# Swapping side chains on a minibinder for a GAE domain

The target is the GAE domain of probable ADP-ribosylation factor-binding protein C1F3.05 from Schizosaccharomyces pombe.

Target sequence: TNSSLTSILQSDSLMISTQLTSVQKSSGFASYSVQFSNCSLTWPVSEVVFQVAVVKSLKLQLLPHTGDAIIAPGKQNAAHEIMNITNIPADASDLRIRWRVQWIIGTDHRVEQGESHLPL

Starting binder: QGLAFAEMLLAALRPLLSEEEYQEANAWFQEKKAEFEEKEKEREKKRKERRKKEKEAAEEEAKEIDLEEAEDRWEIEAVLQRLYLRKRAQ

Backbone model:
Amino acid sequence: TNSSLTSILQSDSLMISTQLTSVQKSSGFASYSVQFSNCSLTWPVSEVVFQVAVVKSLKLQLLPHTGDAIIAPGKQNAAHEIMNITNIPADASDLRIRWRVQWIIGTDHRVEQGESHLPL
Amino acid sequence: QGLAFAEMLLAALRPLLSEEEYQEANAWFQEKKAEFEEKEKEREKKRKERRKKEKEAAEEEAKEIDLEEAEDRWEIEAVLQRLYLRKRAQ
């Protein structure tokens, strides 16, 4: 179950990574840790809203944000979310997600979105 | 997928809000939930009608991400998530 971090977003302020923390293939279950870091050495990052969608055949459950509500300049892995996915087909080799993230850096609002393939 | 994450955010807000604040947030959420559920009924009706007319194409649609549903859900989630983080920062 131990795997390397997968990068979701690398920007001049917010960095998001995921790591597979648990997988139960017999049950079609996987759990990921989502980690948030502030790459700005100057401004805090706040109000991180990370949102995910998966194909309709999968079931997605995000747990509430933990860790820092305001991420100090330069602080790595300061905030976390847990993402649980079920109904995974036995033959799946990765999971495709669409995501949108919004945050504030200093007082500036930012939005990014994309698609990522999470390792299984 | 529904609004399970939004439900969790509201529950996490319960101990962080005054009774008055919580009742306002809950009333807002129940209204938005009702609107979301009505849209889901309409989306389900459209999918059923489409499948009735285009049987084989429906199998490929089941493998796609429904971005309309996601965007509707994301708007509700973002409101609650921002409030949650603002309260946690106080």

Every structure and every effect on binding described here comes from computation, not experiment.

## The binder's loop and its flanking helices

Tighter or looser binding after the binder swaps Leu17→Ile/Lys32→Gln/Ala62→Leu? Slightly tighter, by prediction, so this variant becomes the incumbent, the design that subsequent swaps build on. Positions 17 and 32 make no lasting contact with the target. In the loop, Ala62 only grazes target Lys56 and Ser57, whereas Leu62 forms a backbone hydrogen bond with Ser57, perhaps reflecting a better-seated loop.

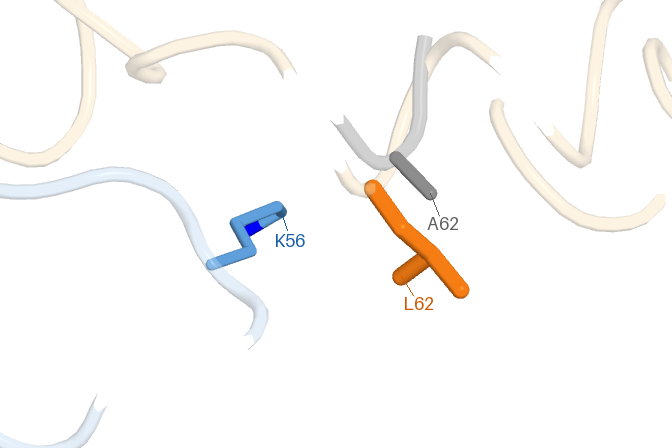
Ala62→Leu near target Lys56, with the old side chain gray, the new one orange and target residues blue. These views use one predicted model apiece and draw its polar contacts as dashes; the text goes by what most predictions agree on, which may be fewer bonds.

True or false: Met8→Ala/Leu62→Ala/Glu75→Lys would outperform the incumbent. False, they are predicted to tie, and the incumbent stays. Ala8 loses target Leu63 but keeps Pro64, and Lys75 gives up a salt bridge to target Arg100. Ala62 retains the backbone bond to Ser57, so that bond does not seem to need leucine.

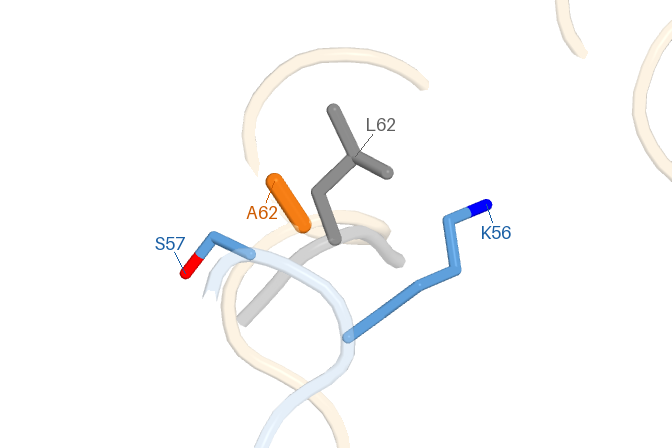
Leu62→Ala beside target Lys56 and Ser57.

Is the Phe5→Tyr/Leu67→Glu/Ala70→Val variant a stronger binder? Yes, slightly stronger in the model, and it takes over. Tyr5 covers target Leu62, Leu63 and Pro64, as phenylalanine does. Glu67 turns a packing contact with target Arg98 into a salt bridge, and the bulkier Val70 rests against target Ala53, which alanine hardly reaches. Either could explain the gain.

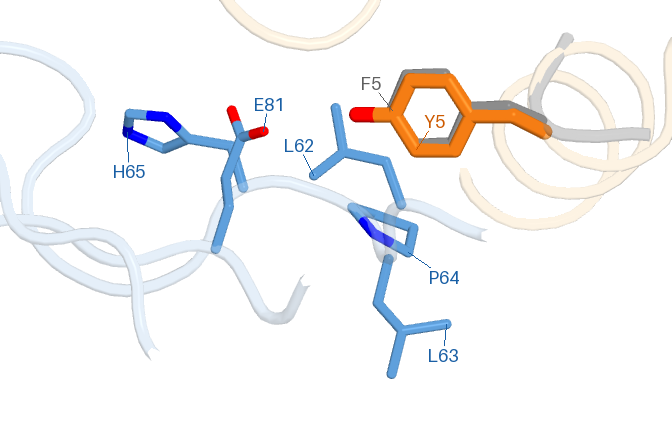
Phe5→Tyr with target Leu62, Leu63 and Pro64.

Does Asp66→Glu/Ala89→Gln damage binding? It does; predicted binding suffers badly, and both swaps are dropped. In the incumbent, Asp66 lies against target Lys56 and Ala89 against target Ile70. Longer side chains might fit poorly there, but the variant cannot be placed reliably on the target, so contacts cannot show what happens.

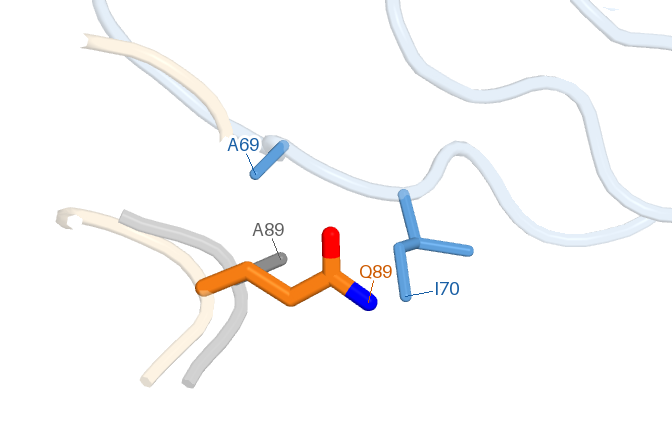
Ala89→Gln near target Ala69 and Ile70.

Does Tyr5→Glu/Ile65→Asp bind less or more avidly than the incumbent? Far less avidly, the prediction says, and it is discarded. Glu5 holds target Leu62 but loses Leu63 and Pro64. Asp65 abandons isoleucine's contacts with target Val54, Val55 and Arg98. Both swaps bring negative charge to largely hydrophobic surfaces, a plausible cost that cannot be assigned to either alone.

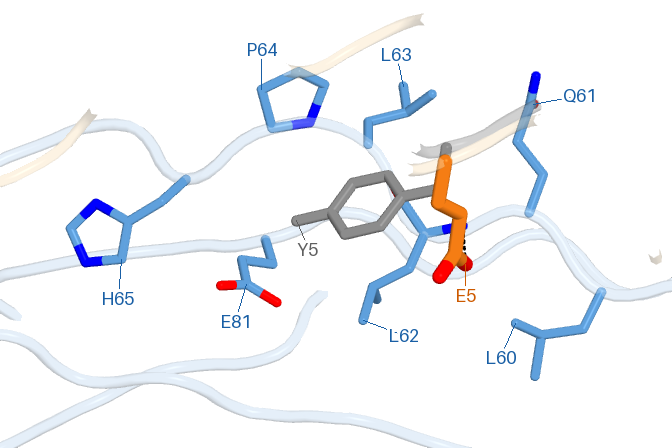
Tyr5→Glu with target Leu60 through His65, and Glu81.

## The central strands and the Leu62–Pro64 patch of the target

Is Leu62→Thr/Trp74→Leu/Gln81→Tyr harmful or helpful to the complex? Harmful, as modelled, so the incumbent stands. Trp74 spans target Gln51 to Ala53 and Arg98 to Arg100, and hydrogen-bonds to the Val52 backbone. Leu74 reaches only Gln51 and Arg100. Thr62 preserves the Ser57 bonds and Tyr81 adds contacts with target His65 and Glu81, leaving the lost ring as the likeliest cause.

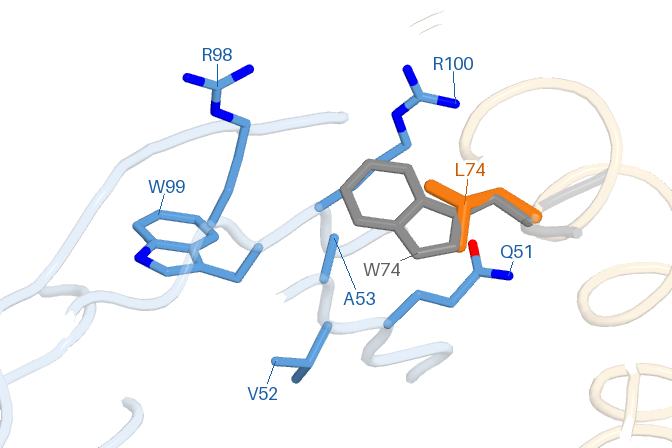
Trp74→Leu with target Gln51 to Ala53 and Arg98 to Arg100.

Tighter or looser after Tyr5→Arg/Lys63→Asp/Ala89→Ser? Tighter, by prediction, and all three carry forward. Arg5 trades target Leu63 and Pro64 for a salt bridge with Glu81 and a bond to the Phe50 backbone. Asp63 exchanges a backbone bond to target Arg96 for contact with Val55 and hydrogen bonds to Lys56 and Ser57; a short carboxylate suits a loop's backbone amides. Ser89 still touches Ile70. The credit may be shared.

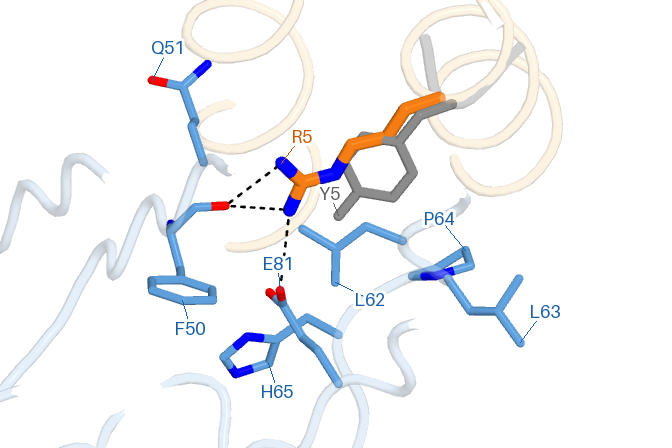
Tyr5→Arg with target Phe50, Leu62 and Glu81.

True or false: Arg5→Phe/Met8→Ala/Val70→Ala would beat the incumbent. False, it is predicted to underperform and is set aside. Phe5 regains the target's Leu62–Pro64 patch at the cost of arginine's polar bonds, Ala8 loses target Leu63, and Ala70 scarcely reaches Ala53. Any of these losses could contribute.

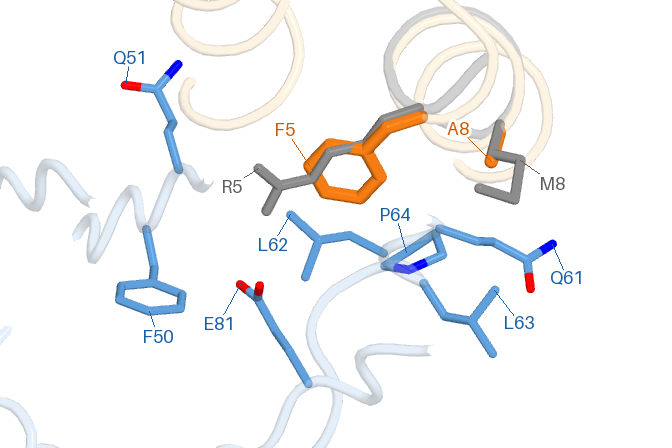
Arg5→Phe/Met8→Ala with target Leu62, Leu63, Pro64 and Glu81.

Is the Arg5→Tyr/Met8→Ser variant a stronger binder? No, it is expected to bind about as well, and is not kept. Tyr5 replaces arginine's polar bonds with wider coverage of the patch, while Ser8 touches only Pro64. Binder Leu9 and Ala12 also settle against that proline, possibly compensating.

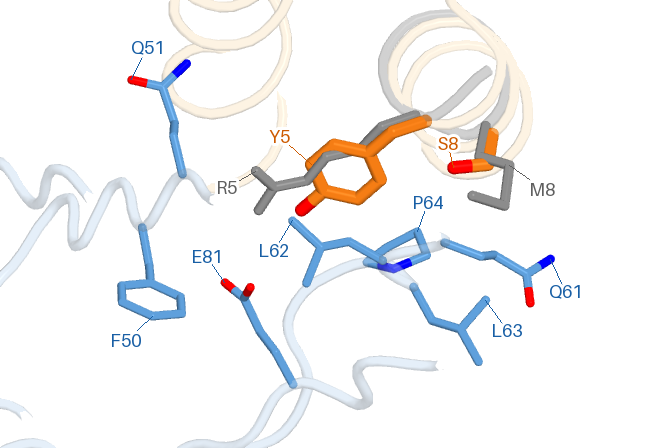
Arg5→Tyr/Met8→Ser with target Leu62, Leu63, Pro64 and Glu81.

Does Arg5→Asn/Trp74→Phe damage binding? It doesn't; computed binding holds steady, and the incumbent remains. Asn5 loses the salt bridge but bonds to the backbone of target Leu62. Phe74 lacks tryptophan's hydrogen bond to Val52 yet still covers Gln51, Val52, Ala53 and Arg100. An aromatic ring appears to fill this site better than leucine.

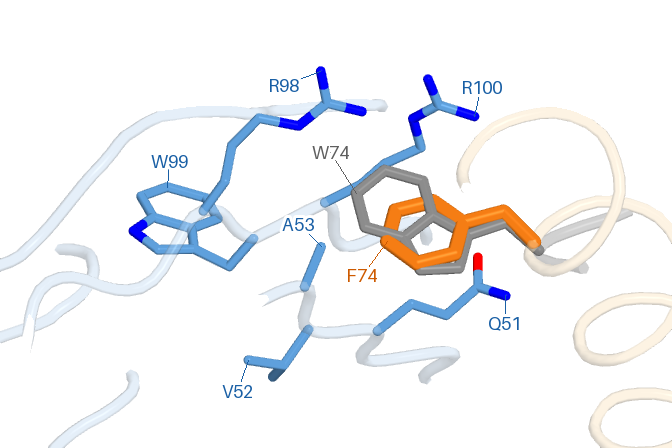
Trp74→Phe with target Gln51 to Ala53 and Arg98 to Arg100.

Would Arg5→Leu/Glu71→Gln bind less or more avidly? About equally in the model, so neither swap is adopted. Leu5 lies across the hydrophobic patch instead of pairing with target Glu81, and Gln71 loses a salt bridge to target Arg100. Either the packing compensates or those bridges add little.

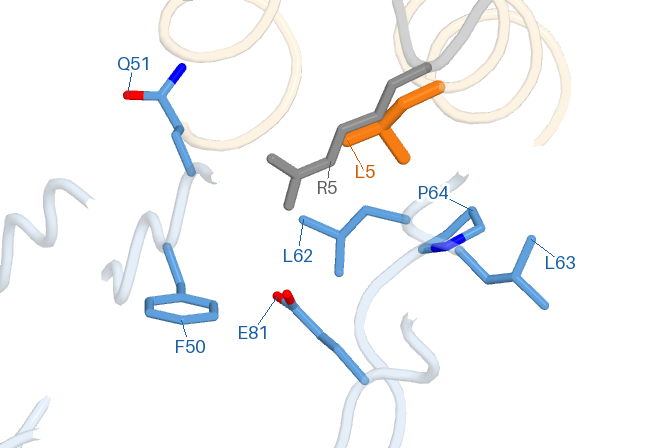
Arg5→Leu with target Leu62, Leu63, Pro64 and Glu81.

## The binder's first helix and loop

Is Met8→Ser/Asp63→Asn harmful or helpful? Neither; the prediction is roughly neutral, and the incumbent holds. Ser8 leaves the patch, Asn63 loses aspartate's hydrogen bonds, and Arg5 sheds its contacts too. Meanwhile binder Glu61 gains a salt bridge and binder Leu62 a backbone bond, both with target Lys56, which may offset the losses.

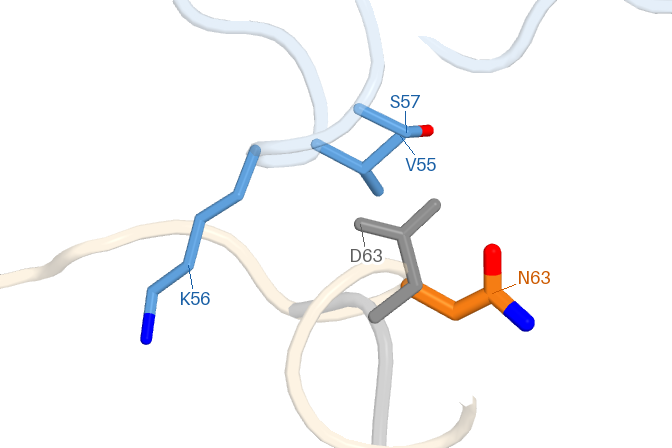
Asp63→Asn beside target Val55, Lys56 and Ser57.

Tighter or looser after Arg5→Tyr/Ala25→Val? Slightly tighter, as computed, making this the incumbent. Tyr5 again exchanges polar bonds for the whole patch, and binder Leu9 meets Pro64. Position 25 has no consistent target contact before or after. Since tyrosine only ties when paired with Ser8, the contacts do not fully explain this edge.

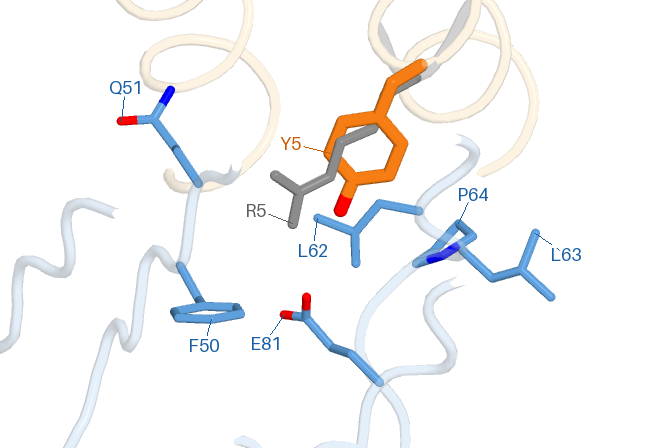
Arg5→Tyr with target Phe50, Leu62, Leu63, Pro64 and Glu81.

True or false: Tyr5→Phe/Met8→Ala would outperform the incumbent. True, by a slight predicted margin, and both are kept. Phe5 covers the same patch, and although Ala8 loses target Leu63, binder Ala12 reaches Pro64, perhaps because the helix sits closer. Phe5 and Ala8 also appear in the weaker variant with Val70→Ala, which points to the lost valine there, though position 25 differs too.

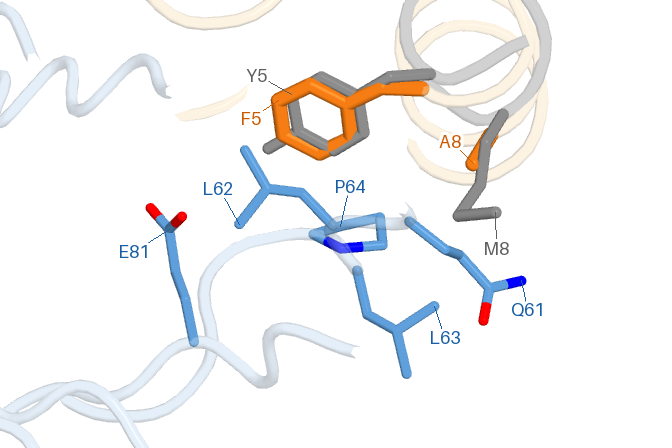
Tyr5→Phe/Met8→Ala with target Gln61 through Pro64, and Glu81.

## The whole interface

That variant is the best overall, with a confidently modelled interface and far better predicted binding than the start. It carries Met8→Ala/Leu17→Ile/Ala25→Val/Lys32→Gln/Ala62→Leu/Lys63→Asp/Leu67→Glu/Ala70→Val/Ala89→Ser.

Final binder: QGLAFAEALLAALRPLISEEEYQEVNAWFQEQKAEFEEKEKEREKKRKERRKKEKEAAEEELDEIDEEEVEDRWEIEAVLQRLYLRKRSQ

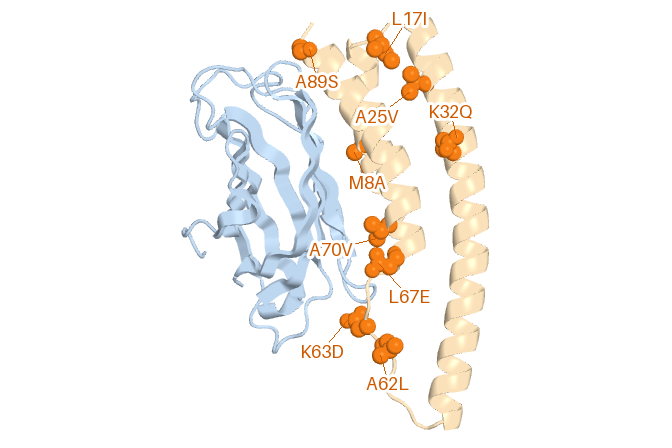
The final complex, with the target pale blue, the binder pale orange and side chains that differ from the start as orange spheres.

The predictions favor an aromatic ring at binder position 74 over the target's central strands, supported by hydrophobic Val70 on target Ala53 and Ile65 on target Val54 and Val55. On the target's Leu62–Pro64 patch, they lean toward Phe5 with a small Ala8, although position 5 tolerates varied side chains.

Around these, the favored design places Asp63 by target Ser57 and Glu67 opposite target Arg98, though neither is shown to be essential. Binder Tyr84, Leu85 and Arg88 gather around target His65 but are untested.

The predictions argue against leucine at 74, alanine at 70, acidic residues at 5 and 65 together, and lengthening 66 and 89 together. Each caution comes from combined swaps, so individual blame remains an inference.